# Shaping a minibinder for replication protein A

The target is the 14 kDa subunit of replication protein A, the complex that protects single-stranded DNA, from Chlamydomonadales algae.

Target sequence: MEDPIPRVNFETMQRYHGKKVTLCCQISQIENGQVRVMTADKGEVTVVGGATPYEGRFVEVLGTVANPNTIQEIEHTNLSDNFSLDMYNELVKLSHKDAYMGMFST

Starting minibinder: NNSIAGLPVAANLTPAEKRQRKRLLRRVKRLARKLVAAAGAPDTRRSRRRRRRLFRKLEATAKEMEGYYDEESVREQERKKRRLERGYQ

Here is the predicted structure of the unmutated complex.
Amino acid sequence: MEDPIPRVNFETMQRYHGKKVTLCCQISQIENGQVRVMTADKGEVTVVGGATPYEGRFVEVLGTVANPNTIQEIEHTNLSDNFSLDMYNELVKLSHKDAYMGMFST
Amino acid sequence: NNSIAGLPVAANLTPAEKRQRKRLLRRVKRLARKLVAAAGAPDTRRSRRRRRRLFRKLEATAKEMEGYYDEESVREQERKKRRLERGYQ
Repeated sequence: MEDPIPRVNFETMQRYHGKKVTLCCQISQIENGQVRVMTADKGEVTVVGGATPYEGRFVEVLGTVANPNTIQEIEHTNLSDNFSLDMYNELVKLSHKDAYMGMFST
Repeated sequence: NNSIAGLPVAANLTPAEKRQRKRLLRRVKRLARKLVAAAGAPDTRRSRRRRRRLFRKLEATAKEMEGYYDEESVREQERKKRRLERGYQ
């Protein structure tokens, strides 16, 4: 019934400017009230407007893509320190293949 | 727009096929959630096998879905989407 919110990495989030996405990522740095994260494909993204605390090393962020390297946070969920970004990236790649775009996007 | 992400559904689906397509979409979403959850499990041979099994199930379900989309229209929508992402219309 509801439109699915796509799971993205750095490359694929470029398709969703102004739209909600979910991003699983690794916390790189917290600086001046902003959180810089590394994506599964090794991009750097700044998460703004988010609540703290971020616990552990990995986080799932629901937010709006504000520009090519910035997500405005709606909410986040802390992930296990065991979280596999490589496995997440395989999911993102599968979900963005041309043949499957209608299944995962929106 | 009658499709999520702008992808056209094959025009001649029966009501039964439309219902099956929706069931497969829900299954895809559920498997994706399970895979993300499994990605957080401790890194053991058992958990790696579970992640691979879930991924294969997801891929197989997505392949079953392929029969419900017009392939040329999927390629056309991807080209349009890339142009919009670059700001060229």

The site spans the target's C-terminal helices and neighbouring loops, including Phe83, Met87, Leu91, Leu94, Tyr100, Met103 and Phe104, with Arg7 alongside. All structures and effects on binding here are computed predictions, not measurements.

Each variant alters the binder's template, the best design so far, and its changes are discarded unless it becomes the new template. Changes come in groups, so explanations are inferences.

## p.Ile4Leu, p.Ala5Val, p.Phe55Glu

Problem: How is predicted binding affected by these changes?

Solution: Very negatively, and no reliable pose emerges. Binder loop residues Ile4 and Ala5 only graze the template's partner, but Phe55 in helix 2 rests on target Glu90 and Leu94. Glutamate there probably sacrifices packing and repels Glu90.

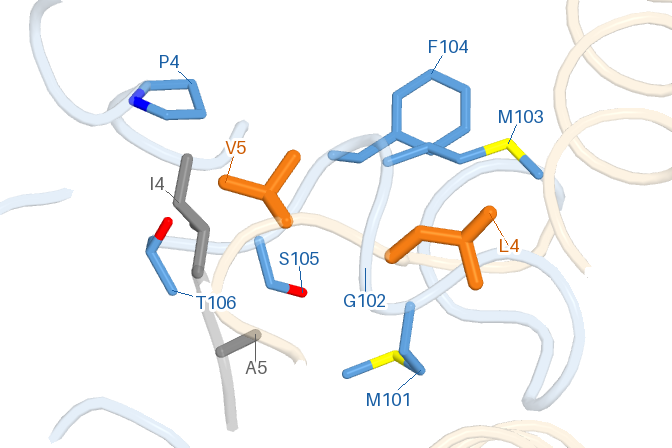
Binder p.Ile4Leu and p.Ala5Val, overlaid on the template's pose near target Met101 and Thr106, with old side chains gray, new ones orange and target residues blue. Here and below, any dashes link polar atoms that lie close in one sampled model; some don't hold up in repeat predictions, and the text doesn't count them.

## p.Leu35Glu, p.Val36Pro, p.Glu59Asp

Problem: I need predicted binding at least as good as the template's. Does this variant qualify?

Solution: No, it falls far short, with uncertain placement. In binder helix 1, Leu35 covers target Met87 and Leu91, while Val36 meets Arg7 and Phe83. Burying a charge and bending the helix with proline could each be costly.

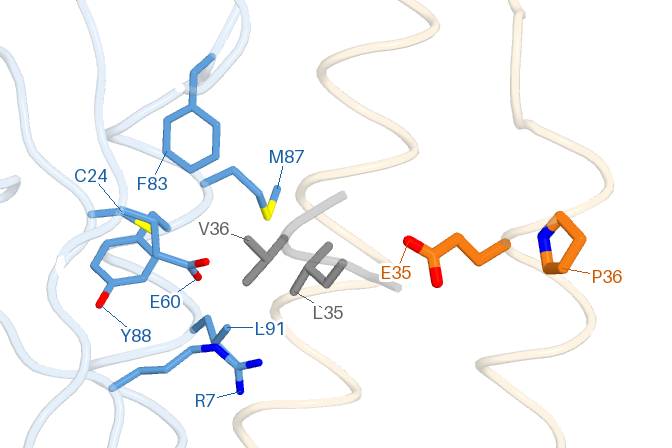
Binder p.Leu35Glu and p.Val36Pro, overlaid near target Arg7, Phe83, Met87 and Leu91.

## p.Ala5Val, p.Phe55Met, p.Glu85Pro

Problem: In which direction do these changes push predicted binding?

Solution: Downward. Binder Met55 merely brushes target Met87 and Leu91, giving up the ring's packing on Glu90 and Leu94. Val5 and Pro85 make no lasting contact, though proline may disturb helix 3.

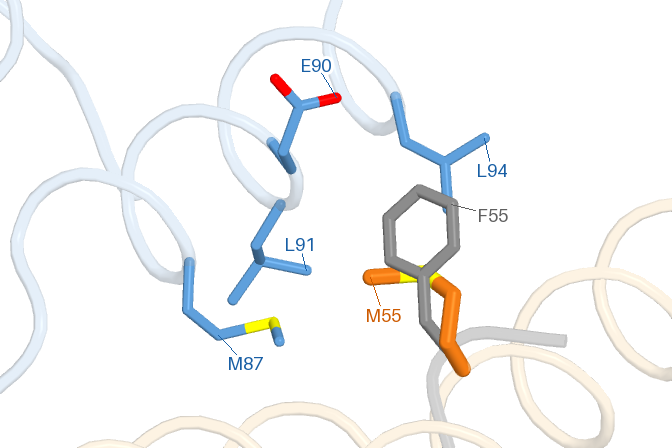
Binder p.Phe55Met beside target Met87, Glu90, Leu91 and Leu94.

## p.Ala39Arg, p.Val74Ile, p.Glu78His

Problem: What happens to modelled binding?

Solution: It drops sharply, leaving no dependable pose. Binder Ala39 in helix 1 touches target Phe83 and Met87, an oily setting that probably disfavors arginine's charge. The two helix 3 positions have no steady contacts in the template.

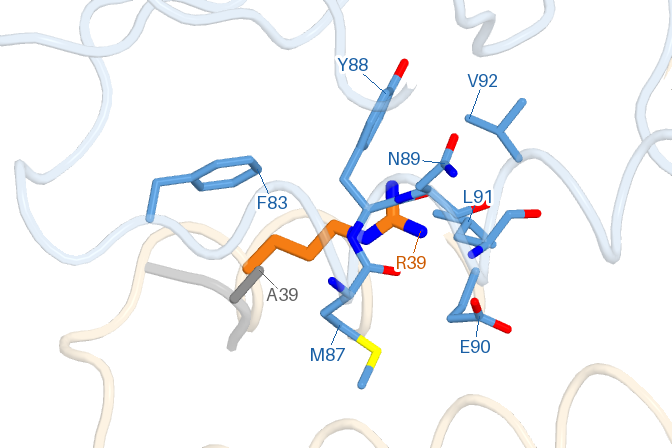
Binder p.Ala39Arg, overlaid near target Phe83, Met87 and Tyr88.

## p.Leu7Met, p.Leu25Ile, p.Lys29Leu

Problem: Is this variant expected to at least match the template?

Solution: No, it falls short. Binder loop residue Met7 reaches target Met101, and helix 1 positions 25 and 29 keep touching Met103 and Pro4. However, the pose shifts: binder Val28 leaves target Phe104, and binder Glu66 loses its hydrogen bond to Tyr100. Those losses may outweigh the new packing.

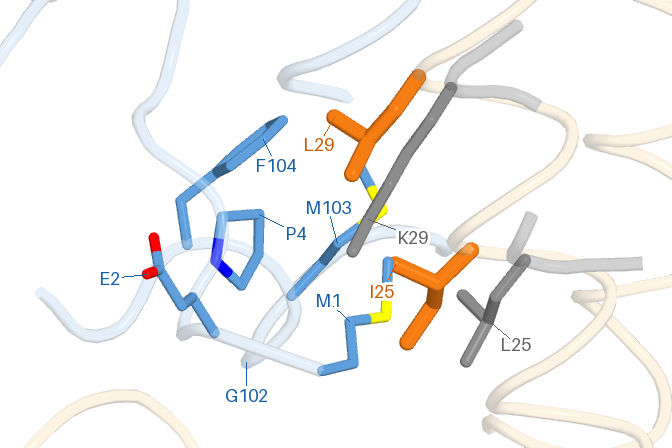
Binder p.Leu25Ile and p.Lys29Leu near target Pro4 and Met103.

## p.Lys29Arg, p.Leu58Lys, p.Lys63Ala

Problem: Which way does predicted binding move?

Solution: Steeply downward, without a convincing pose. Binder Leu58 in helix 2 lies against target Leu94 and Phe104, where lysine would likely bury a charge. Arg29 keeps its predecessor's charge, and Lys63 only skims target Tyr100, making those changes weaker suspects.

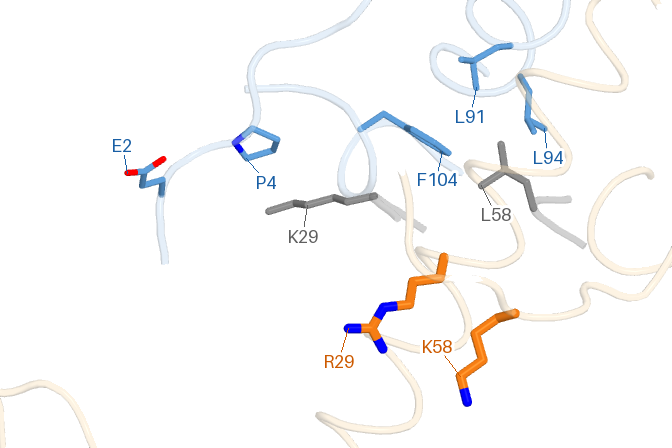
Binder p.Leu58Lys and p.Lys29Arg, overlaid near target Pro4, Leu94 and Phe104.

## p.Pro42Thr, p.Glu59Asp, p.Glu85Trp

Problem: How do these changes affect computed binding?

Solution: Very badly, and placement becomes unreliable. Binder loop residue Pro42 grazes target Asn82, Glu59 in helix 2 grazes Leu94, and Glu85 has no steady partner. Such sparse contacts do not explain the result.

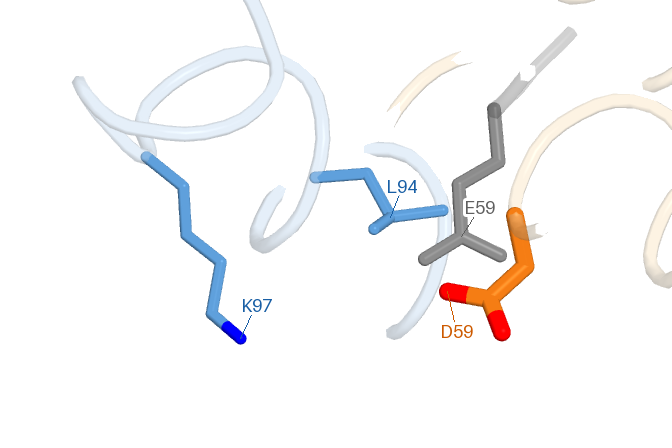
Binder p.Glu59Asp near target Leu94 and Lys97.

## p.Val36Ala, p.Phe55Tyr, p.Lys81Tyr

Problem: Does this variant reach the template's level of predicted binding?

Solution: No, it misses widely and has no trustworthy pose. Binder Ala36 offers less surface to target Arg7 and Phe83, while Tyr55 adds a hydroxyl to the ring beside Leu94. Either could matter more than position 81, which lacks steady contact in the template.

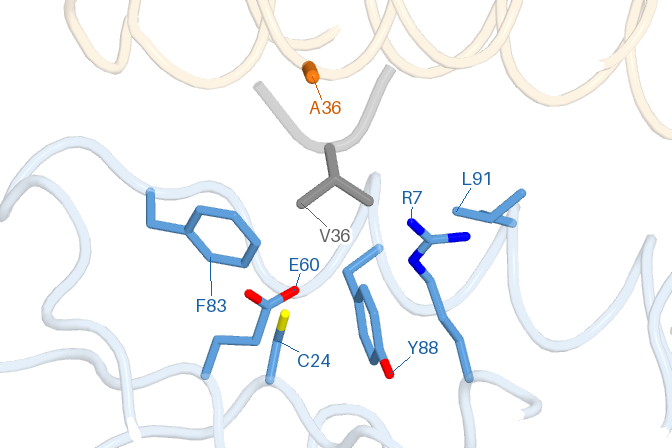
Binder p.Val36Ala, overlaid near target Arg7, Phe83 and Leu91.

## p.Lys57Glu, p.Glu59Lys, p.Met65Phe

Problem: In which direction is binding predicted to go?

Solution: Far downward. In binder helix 2, Glu57 stays clear of the target, Lys59 leans on target Leu94, and Phe65 retains Met103. Binder Tyr69 loses Met103, but other packing appears, so contacts alone hardly explain the drop.

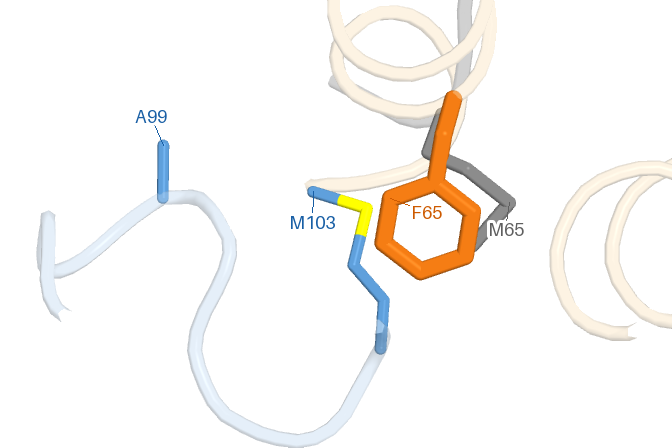
Binder p.Met65Phe beside target Ala99 and Met103.

## p.Ile4Leu, p.Phe55Leu, p.Tyr69Val

Problem: How does modelled binding respond?

Solution: Very negatively. Binder Leu55 keeps target Glu90 but loses Leu94. Loop residue Val69 gives up target Met103 and scarcely reaches Ala99, while Leu4 has no steady partner. Shrinking two aromatic side chains plausibly leaves hydrophobic surface uncovered.

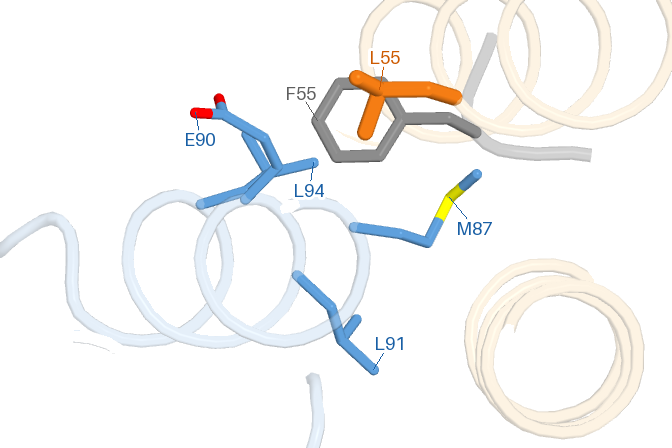
Binder p.Phe55Leu beside target Glu90 and Leu94.

## p.Arg33Tyr, p.Gly40Thr, p.Val74Met

Problem: Is this variant predicted to bind at least as well as the template?

Solution: No, far worse, with no settled pose. Binder Gly40, ending helix 1, hydrogen-bonds through its backbone to target Ser80, and threonine may not suit that geometry. The replaced Arg33 only brushes target Arg7, and Val74 has no regular contact.

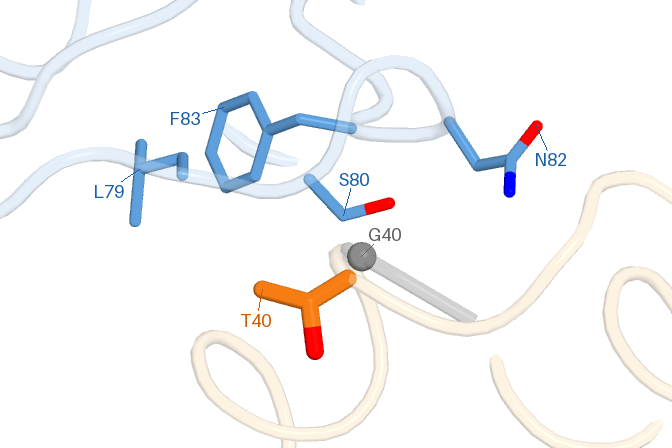
Binder p.Gly40Thr near target Ser80, Asn82 and Phe83.

## p.Ala32Glu, p.Val36Leu, p.Lys81Arg

Problem: Which way do these changes push computed binding?

Solution: Upward. Binder Glu32 in helix 1 keeps target Leu91 and adds a salt bridge with Arg7. Leu36 keeps Arg7 and trades Phe83 for Tyr88 and Leu91, while Arg81 makes no lasting contact. Charge pairing and longer hydrophobic reach may both help. This variant becomes the template.

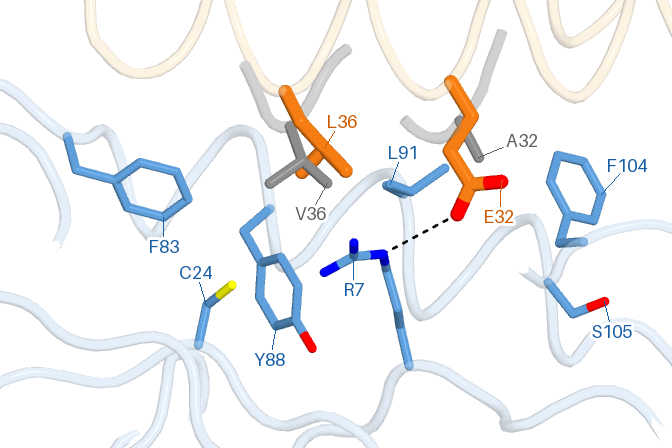
Binder p.Val36Leu and p.Ala32Glu near target Arg7, Tyr88 and Leu91.

## p.Leu36Ile, p.Leu58Pro, p.Glu59His

Problem: How is predicted binding affected here?

Solution: Very negatively, and the pose is in doubt. Proline probably distorts binder helix 2 where Leu58 meets target Leu94 and Phe104 and Glu59 now meets Leu94. Isoleucine may also fit less well against target Arg7, Tyr88 and Leu91.

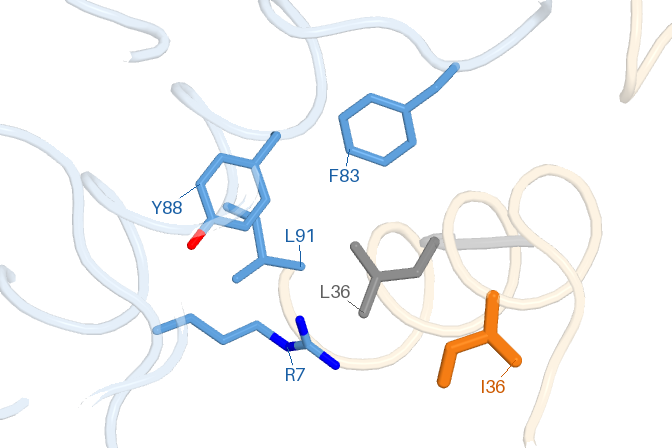
Binder p.Leu36Ile near target Arg7, Tyr88 and Leu91.

## p.Leu36Arg, p.Ala39Pro, p.Ala62Arg

Problem: Does this variant clear the template's bar for predicted binding?

Solution: No, it falls far below, with no credible pose. Binder Arg36 would face target Arg7, and Pro39 could disrupt the backbone hydrogen bond with Ser84. In helix 2, Arg62 may crowd target Tyr100 and Phe104, where alanine fits.

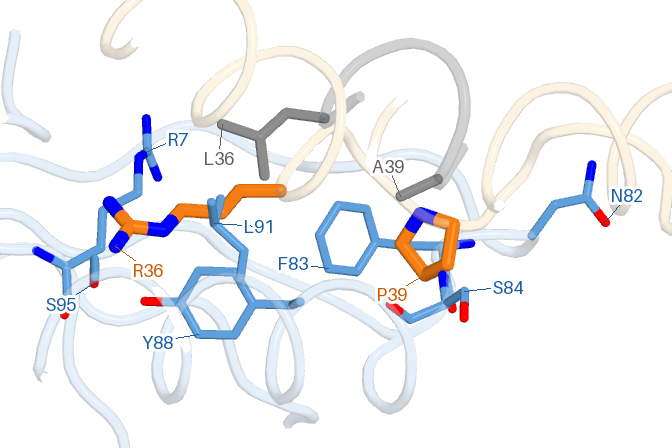
Binder p.Ala39Pro and p.Leu36Arg, overlaid near target Arg7, Phe83 and Ser84.

## p.Glu32Met, p.Leu35Trp, p.Tyr69Leu

Problem: In which direction does modelled binding shift?

Solution: Downward. Binder Trp35 keeps its packing and hydrogen-bonds to target Met87's backbone, but Met32 loses the Arg7 salt bridge. Leu69 gives up a hydrogen bond to target Ala99's backbone and moves to Phe104, which binder Leu58 leaves as the pose shifts. Together, these losses seem to dominate.

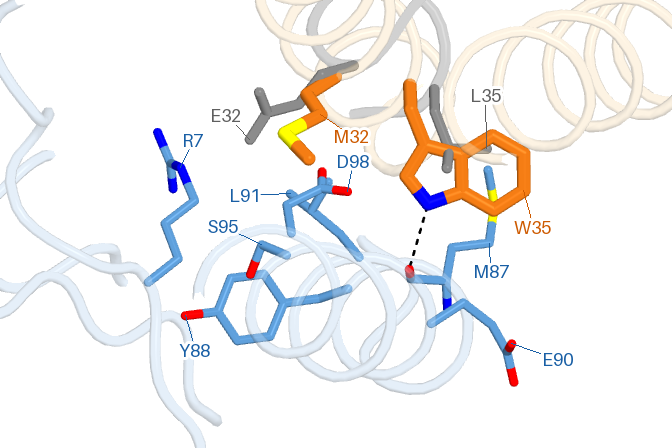
Binder p.Leu35Trp and p.Glu32Met near target Arg7, Met87 and Leu91.

## p.Val28Ile, p.Ala39Trp, p.Gly40Tyr

Problem: What do these changes do to predicted binding?

Solution: They weaken it greatly and leave placement unresolved. Two large rings at the end of binder helix 1 may crowd target Ser80, Phe83 and Met87. Enlarging Val28, which touches target Phe104, looks milder.

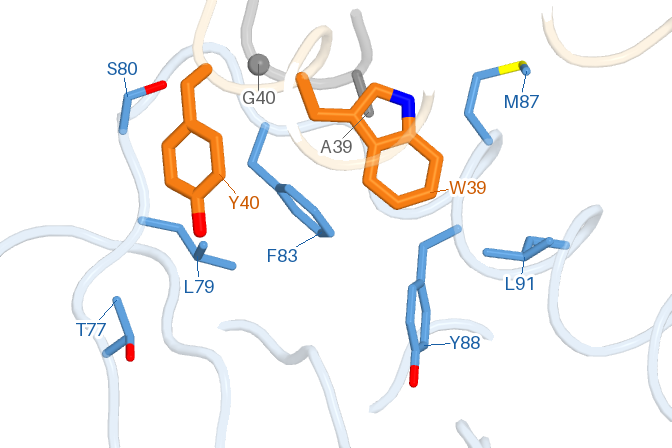
Binder p.Ala39Trp and p.Gly40Tyr near target Ser80, Phe83 and Met87.

## p.Glu32Tyr, p.Ala39Thr, p.Gly40His

Problem: Is this variant expected to hold the template's level of binding?

Solution: No, it falls far short and lacks a reliable pose. Binder Tyr32 cannot form the salt bridge to target Arg7. Thr39 and His40 may also disturb the backbone hydrogen bonds to target Ser84 and Ser80.

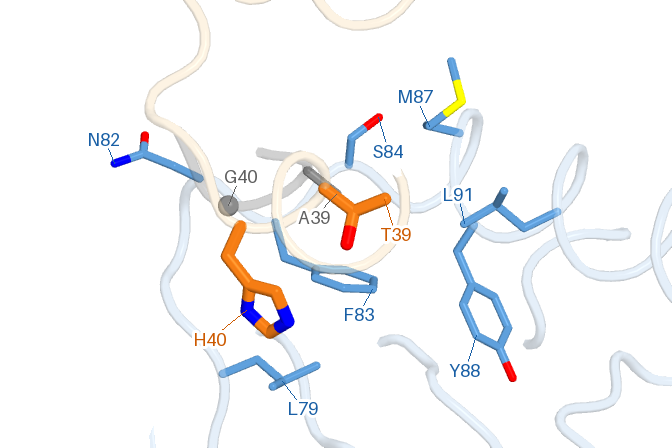
Binder p.Ala39Thr and p.Gly40His near target Phe83, Ser84 and Met87.

## p.Ile4Leu, p.Ala39Leu, p.Gln77Asn

Problem: Which way does this variant take predicted binding?

Solution: Upward. Binder Leu39 keeps target Phe83, Met87 and the Ser84 hydrogen bond while adding Tyr88, suggesting room for a flexible hydrocarbon side chain. Asn77 in helix 3 gains a hydrogen bond to target Asp98's backbone. Leu4 loses target Tyr16 and Met101. The pose shifts, bringing binder Leu7 and Val28 onto target Met103 and breaking the salt bridge from binder Glu32, which therefore appears dispensable here. This variant becomes the template.

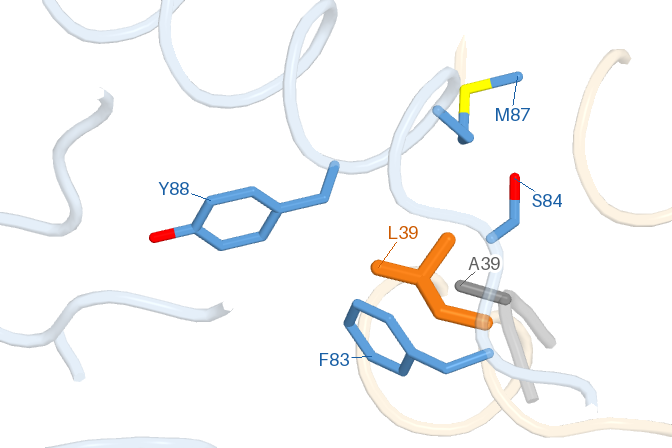
Binder p.Ala39Leu beside target Phe83, Ser84, Met87 and Tyr88.

## What this target wants

The best design carries p.Ile4Leu, p.Ala32Glu, p.Val36Leu, p.Ala39Leu, p.Gln77Asn and p.Lys81Arg. It has a confidently modelled interface and is predicted to bind better than the start.

Final sequence: NNSLAGLPVAANLTPAEKRQRKRLLRRVKRLERKLLAALGAPDTRRSRRRRRRLFRKLEATAKEMEGYYDEESVRENERKRRRLERGYQ

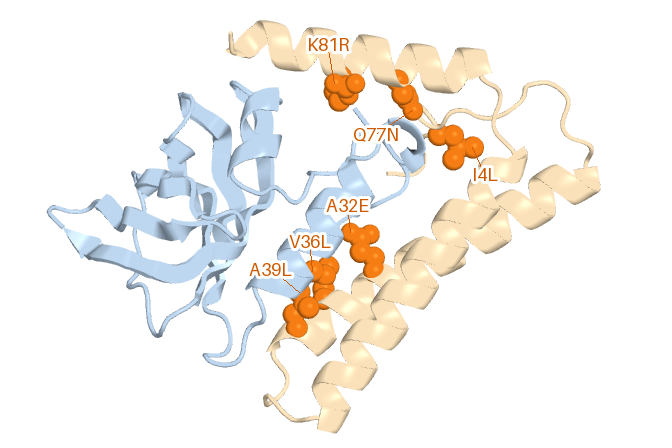
The whole final complex, with the target pale blue, the binder pale orange and side chains differing from the start as orange spheres.

The predictions favor a hydrophobic core: binder leucines at 35, 36 and 39 over target Phe83, Met87, Tyr88 and Leu91, with Phe55 and Leu58 against Leu94. Binder Leu25, Val28, Ala62 and Met65 cover target Met103 and its neighbours.

Around this core, they favor Glu32, which ends up hydrogen-bonded to target Ser105's backbone, and Gly40 beside Ser80. Binder Glu66, Tyr69 and Asn77 hydrogen-bond to target Tyr100, Ala99 and Asp98, respectively. Binder Arg81 and Glu85 form salt bridges with target Asp98 and Arg15.

Although no change is tested alone, the predictions argue against charges at 35, 36, 39 or 58, prolines within the binding helices, and replacing Gly40, Phe55 or Tyr69.